Scientist: The surface our antibody Fv covers is mostly helical, with a short loop and strand alongside. It belongs to a Rhodospirillales protein containing a transcription elongation factor GreA/GreB C-terminal domain.

Target: MTEGADRPLIWIGRSDYGRLLRAAEWLAARAPEVSALLSGELVRAIVRSDGDLPPMLVRMSSRVLFRRADGMPLEWGELAYPDQPPGDGRVTVASPLGVALLGLREGARMPYVDADGTRRWLSVERVLPA

Starting design: VH: QVQLVQSGAEVKKPGASVKVSCKGSGYTIKSFNLHWVRQAPGQRLEWIGEIDPKDGETKYNQKFKGRVTLTVDISASTAYMELSSLRSEDTAVYYCARSLLGPVLAIWGQGTLVTVSS VL: DVVMTQSPLSLPVTPGEPASISCRSSQSLLDSNPLKSVNWYLQKPGQSPQLLIYGASVRKSGVPDRFSGSGSGTDFTLKISRVEAEDVGVYYCMQNRDSPYTFGQGTKVEIK

Structure prediction before any mutation:
Amino acid sequence: MTEGADRPLIWIGRSDYGRLLRAAEWLAARAPEVSALLSGELVRAIVRSDGDLPPMLVRMSSRVLFRRADGMPLEWGELAYPDQPPGDGRVTVASPLGVALLGLREGARMPYVDADGTRRWLSVERVLPA
Amino acid sequence: QVQLVQSGAEVKKPGASVKVSCKGSGYTIKSFNLHWVRQAPGQRLEWIGEIDPKDGETKYNQKFKGRVTLTVDISASTAYMELSSLRSEDTAVYYCARSLLGPVLAIWGQGTLVTVSS
Amino acid sequence: DVVMTQSPLSLPVTPGEPASISCRSSQSLLDSNPLKSVNWYLQKPGQSPQLLIYGASVRKSGVPDRFSGSGSGTDFTLKISRVEAEDVGVYYCMQNRDSPYTFGQGTKVEIK
């Protein structure tokens, strides 16, 4: 990995984008740091109609096989909105990990700071459709 | 409750400087960009610039570049706008505003009247 | 700079009737990200501007559903489906796609 590597491009479908904007707005009052992370991704995202999205894209409700860093175990997660009930395997977009996964394609690598403050390089191994 | 509270009205002579403060409460000031906007009497709103509190990076409307300085004191949760070489045309209400989503200005201070007269 | 032109500049309304405000930009505001577009504000007498609509069409939380926004490119519209007395004030459009961000002249809405 090279110094100064940028975050990969992300894509968000129009059907998800409106609800994600509302989630970021709602989070601004409740969890402003997470709202700032989500808002940062929403501002830089490429937004397309759902039929024009690239394949193997992490969308809301996608099941994703990922590693938080090289050498760490593979995890399955389902990307979820903050108002969805908590459950096994759900990764809320109201978290650093959920924000980092949003809009990545299969094979992407993404730098992020995990909830414990550790800097990591997430990798997306497999994406199942929502 | 997220609030932006600005300093009180100022009366200045041409050629002087003014420094307006904007104190944020109910949120972490470094998490959101702050913008400054002014409104001269009977005129439209005019964007002055923005500051990213995390690193102090600024963008200025070129109309004001060279005369305006935006700063943030994170420990005091307070942003400042300083405008120098004042002219009578600078008489206006000056607002600070916090972004919501990127450059969407959602939360505004109450405004600070700056009057420039001889 | 992008010039934002509102019409009408004055809009006397009868309560309960619809109102419509147009905003036209001097340059296309199309962007791959819809947050870089047009926002609408209401400034009630003696108050700070308050955000109504962002991203051309997204209603800010807490804003009544009688307010709606539409448009893209160069032509944008704010509609009030049934005007109420509390809706009086000056409405501004603002583009936030290109720096410097710029506002329209304002549309004064008042009860006739």

Numbering runs sequentially along each chain, with binder residues marked VH or VL. How should I read the comparisons?

Colleague: Every structure and binding outcome here is a computational estimate, and none has been measured. Each mutant is built on the current lead and compared with it, beginning with the starting design.

Scientist: What happens with VL P34->E in CDR-L1 together with VL Y54->H in the framework?

Colleague: The starting design has no reliable placement on the target, so neither old residue has assignable contacts. The pair is predicted to be deleterious. The mutant's placement is also uncertain, and the two effects cannot be separated.

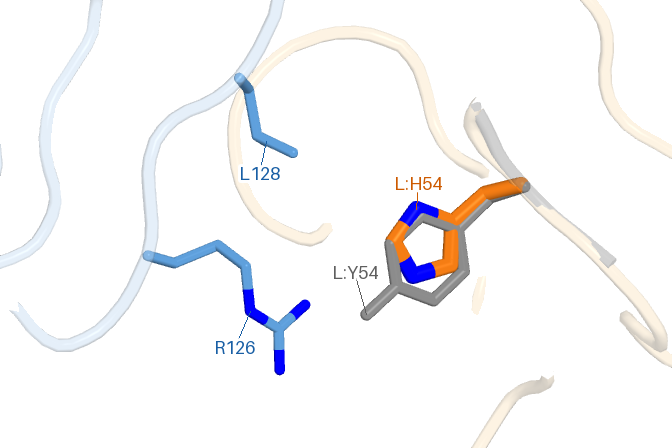
VL Y54->H near target R126 and L128, with the old binder laid onto the new pose, the old side chain gray, the new one orange and target residues blue. In every panel, a dashed line is a polar contact in that particular model; a bond that most other predictions lack is treated as absent in the text.

Scientist: And VL S61->N, in CDR-L2?

Colleague: The serine's partners are likewise unknown. This exchange of small polar residues is predicted to be neutral, and the binding mode stays unresolved. The starting design remains the current lead.

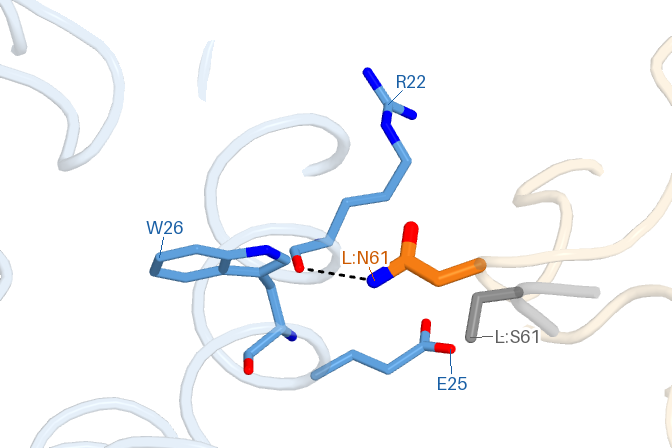
VL S61->N with target R22, E25 and W26.

Scientist: How about VH F32->Y in CDR-H1 with VL K60->N in CDR-L2?

Colleague: Neither original residue can be located against the target. The mutant is predicted to bind more weakly. It adds a hydroxyl and removes a positive charge, but no trustworthy structure shows which matters.

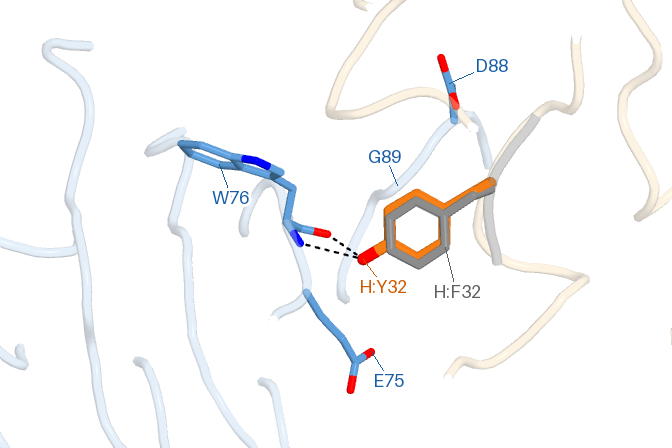
VH F32->Y near target E75, W76, D88 and G89, with the old binder laid onto the new pose.

Scientist: VL Y101->F removes a hydroxyl from CDR-L3. What follows?

Colleague: Again, I cannot say what the tyrosine touches. The mutation is predicted to be deleterious, and the still uncertain pose offers no explanation.

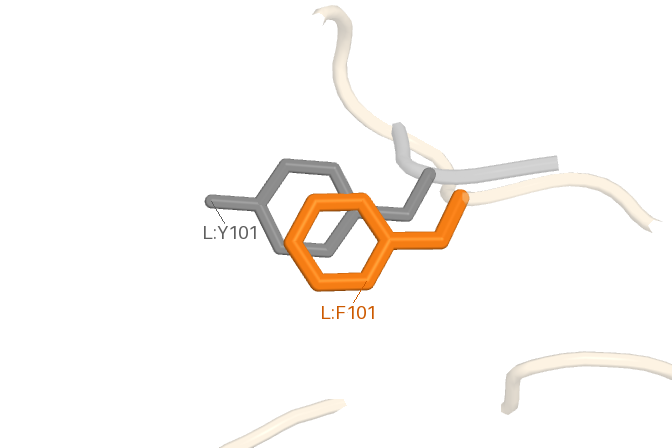
VL Y101->F, with no target residue close enough to draw.

Scientist: What about VL V58->F, in CDR-L2?

Colleague: The valine has no dependable contacts to describe. This mutant is predicted to bind more tightly and becomes the current lead. The binder now takes a well-defined position, with the phenylalanine against target Y17 and L21. The larger ring plausibly covers a hydrophobic patch that valine reaches poorly.

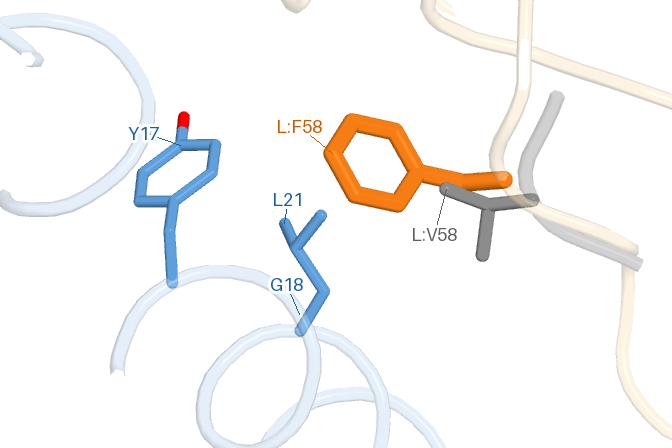
VL V58->F with target Y17, G18 and L21.

Scientist: Suppose VL L35->Y in CDR-L1 is combined with VL Y54->H.

Colleague: The leucine rests against target L21 and V43, and the framework tyrosine also meets L21. The combination is predicted to be strongly deleterious, and the defined pose is lost. Crowding at VL 35 or poorer hydrophobic cover at VL 54 could be responsible, but neither mutation is isolated.

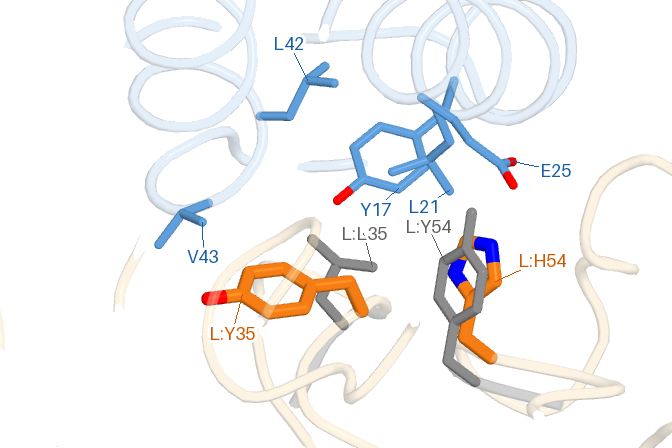
VL L35->Y and VL Y54->H with target Y17, L21, E25, L42 and V43.

Scientist: What does VL D98->Q do in CDR-L3?

Colleague: The aspartate makes no consistent contact with the target. The change is predicted to be beneficial and is carried forward. Glutamine finds no lasting partner either, though VL Y54 gains contact with target E25. Any effect of removing the negative charge is probably indirect.

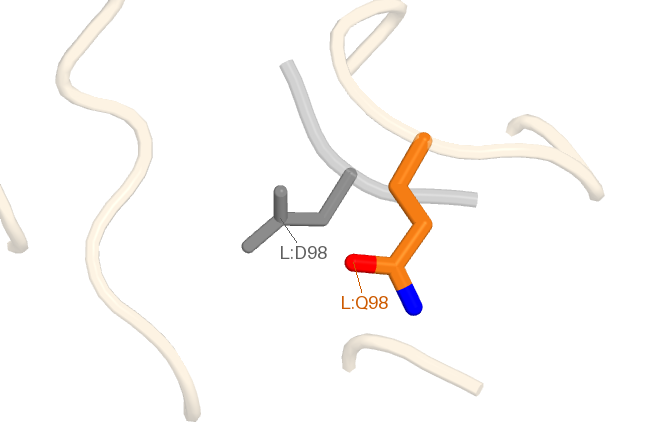
VL D98->Q, with no target residue near enough to show.

Scientist: And VL P34->I?

Colleague: In the current lead, the proline sits against target Y17 and V47. With isoleucine, the Fv is predicted to bind far more weakly and can no longer be placed reliably. Hydrophobicity alone seems insufficient, so proline's compact ring or backbone restraint may be what suits this loop.

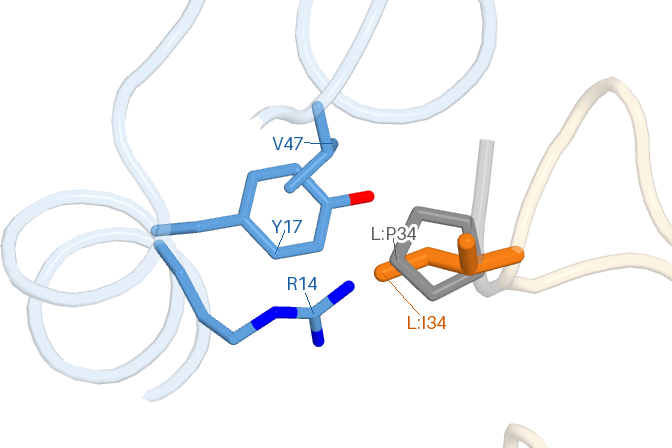
VL P34->I with target R14, Y17 and V47.

Scientist: How does VH L100->Q in CDR-H3 fare alongside VL P34->M?

Colleague: The leucine contacts target E25 and hydrogen-bonds through its backbone to target S39, while the proline meets target Y17 and V47. Much weaker binding is predicted, with no dependable pose. Losing the proline might be enough, given the isoleucine result, so glutamine's share is unknown.

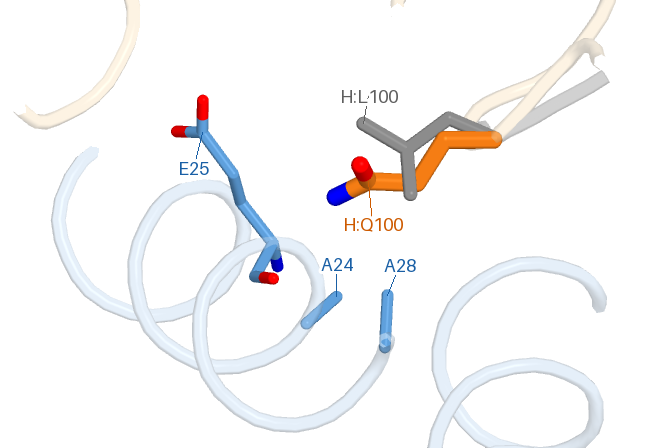
VH L100->Q with target A24, E25 and A28.

Scientist: Back in CDR-L3, what about VL Y101->P?

Colleague: The tyrosine has no persistent target contact in the current lead. Proline is predicted to be beneficial, and it is kept. It makes no steady contact either, so the contacts do not explain the gain. It may shape the loop in a way the aromatic residues cannot, although the phenylalanine result comes from a different background.

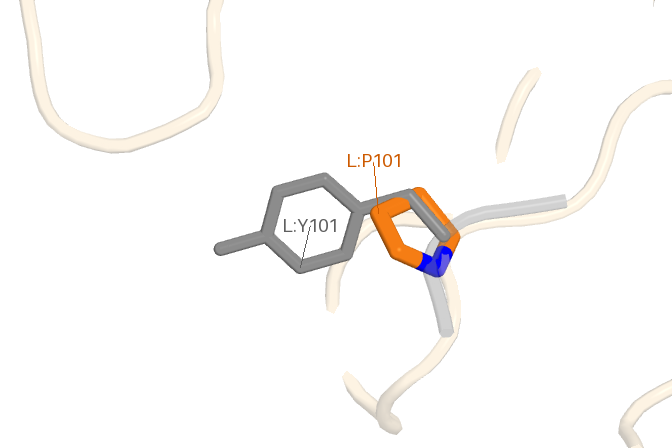
VL Y101->P, with no target residue within drawing range.

Scientist: What if VH L100->K comes on its own?

Colleague: The leucine lies against target E25. Lysine is predicted to be strongly deleterious, and the binder's position becomes uncertain. A nearby acid does not guarantee a salt bridge. Leucine may be covering the glutamate's carbon chain, in a spot where burying a charge is costly.

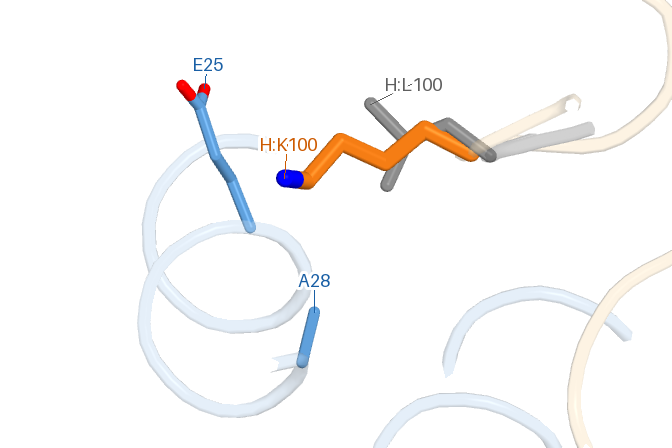
VH L100->K with target E25 and A28.

Scientist: And VL P34->E by itself?

Colleague: The proline still touches target Y17 and V47. This mutant is predicted to bind much more weakly. Glutamate forms a salt bridge with target R14, but VL N33 loses its hydrogen bond to the backbone of target A45. The charge pair apparently cannot repay the disturbed fit of the loop.

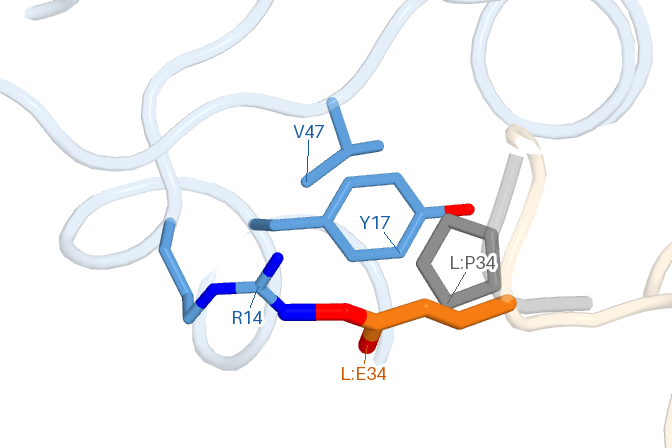
VL P34->E with target R14, Y17 and V47.

Scientist: What comes of VH S31->F in CDR-H1 with VL K36->R in CDR-L1?

Colleague: The serine contacts target P32, and the lysine only grazes target V43. Together the mutations are predicted to be beneficial, and both join the current lead. Phenylalanine spreads across target P32, E33 and A36, while arginine hydrogen-bonds to the backbone of target V43. VH P103 also gains contact with that valine, and VL F58 with target G18. Broader packing and the added hydrogen bond could both help, but neither mutation can be credited alone.

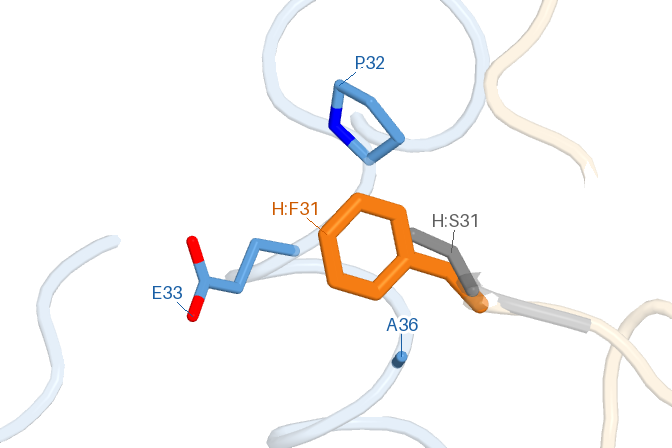
VH S31->F with target P32, E33 and A36.

Scientist: VL K60->R keeps the charge. How does it compare?

Colleague: The lysine forms a salt bridge with target E25. The swap is predicted to be neutral, so lysine stays. Arginine only brushes that glutamate, VL S61 loses a hydrogen bond to it, and VL F58 loses contact with target G18. Why these losses cost so little is unclear.

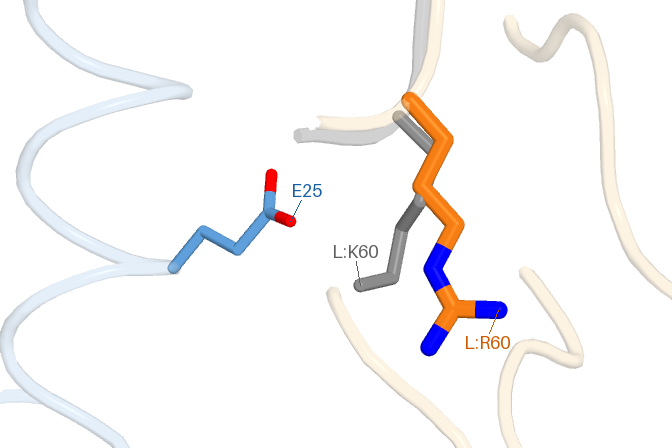
VL K60->R with target E25.

Scientist: What about VL F58->T?

Colleague: The ring covers target Y17, G18 and L21. Threonine is predicted to be deleterious. It keeps no stable contact, VL L35 loses its contact with target Y17, and the salt bridge from VL K60 to target E25 disappears. Like valine, threonine is probably too short to span this patch.

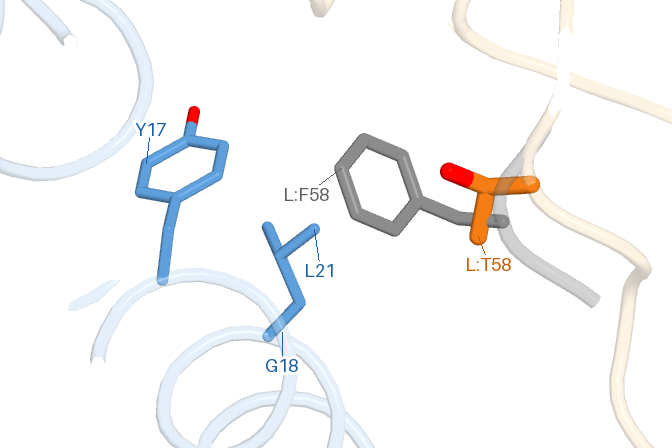
VL F58->T with target Y17, G18 and L21.

Scientist: How does VL P34->E behave now that VH F31 and VL R36 are present?

Colleague: Proline again starts against target Y17 and V47, and the mutant is again predicted to bind far more weakly. Glutamate lies against target R14 and forms a salt bridge with it. However, VH P103 and VL N33 lose their packing with target V43, and VL S61 loses a hydrogen bond to target E25. This suggests that the proline helps seat the wider interface.

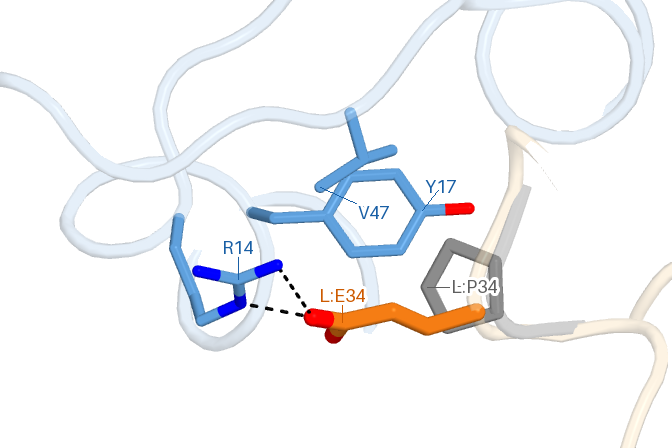
VL P34->E beside target R14, Y17 and V47.

Scientist: Which design comes out best overall?

Colleague: The one carrying VH S31->F with VL K36->R, V58->F, D98->Q and Y101->P. It is predicted to bind far more tightly than the starting design, with a confidently modelled interface.

Final design: VH: QVQLVQSGAEVKKPGASVKVSCKGSGYTIKFFNLHWVRQAPGQRLEWIGEIDPKDGETKYNQKFKGRVTLTVDISASTAYMELSSLRSEDTAVYYCARSLLGPVLAIWGQGTLVTVSS VL: DVVMTQSPLSLPVTPGEPASISCRSSQSLLDSNPLRSVNWYLQKPGQSPQLLIYGASFRKSGVPDRFSGSGSGTDFTLKISRVEAEDVGVYYCMQNRQSPPTFGQGTKVEIK

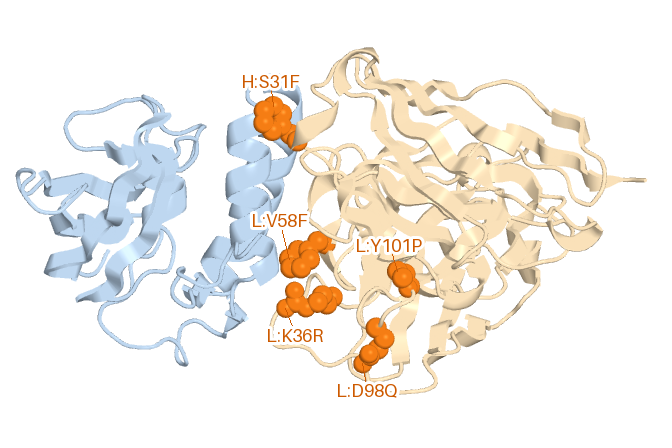
The whole final complex, with the target pale blue, the binder pale orange and side chains that differ from the start as orange spheres.

Scientist: So what does this target want from a binder?

Colleague: The predictions favor close hydrophobic cover of target Y17, L21, V43 and V47, supplied by an aromatic ring at VL 58, proline at VL 34 and leucine at VL 35, with VL Y54 and VH L101 and P103 alongside. Polar contacts border that patch. VL S32, N33 and R36 hydrogen-bond to the target backbone between L42 and V47, while VL Y54, K60 and S61 engage target E25. On the VH side, the favored design has leucine at 100 beside target E25 and phenylalanines at 31 and 32 around target P32. Several of these roles rest on modelled contacts or paired mutations only. Glutamine at VL 98 and proline at VL 101 are favored without steady target contact.

The predictions argue against a short side chain at VL 58, lysine at VH 100, and VL L35->Y combined with VL Y54->H. Most consistently, they disfavor replacing VL P34, even in exchange for a salt bridge.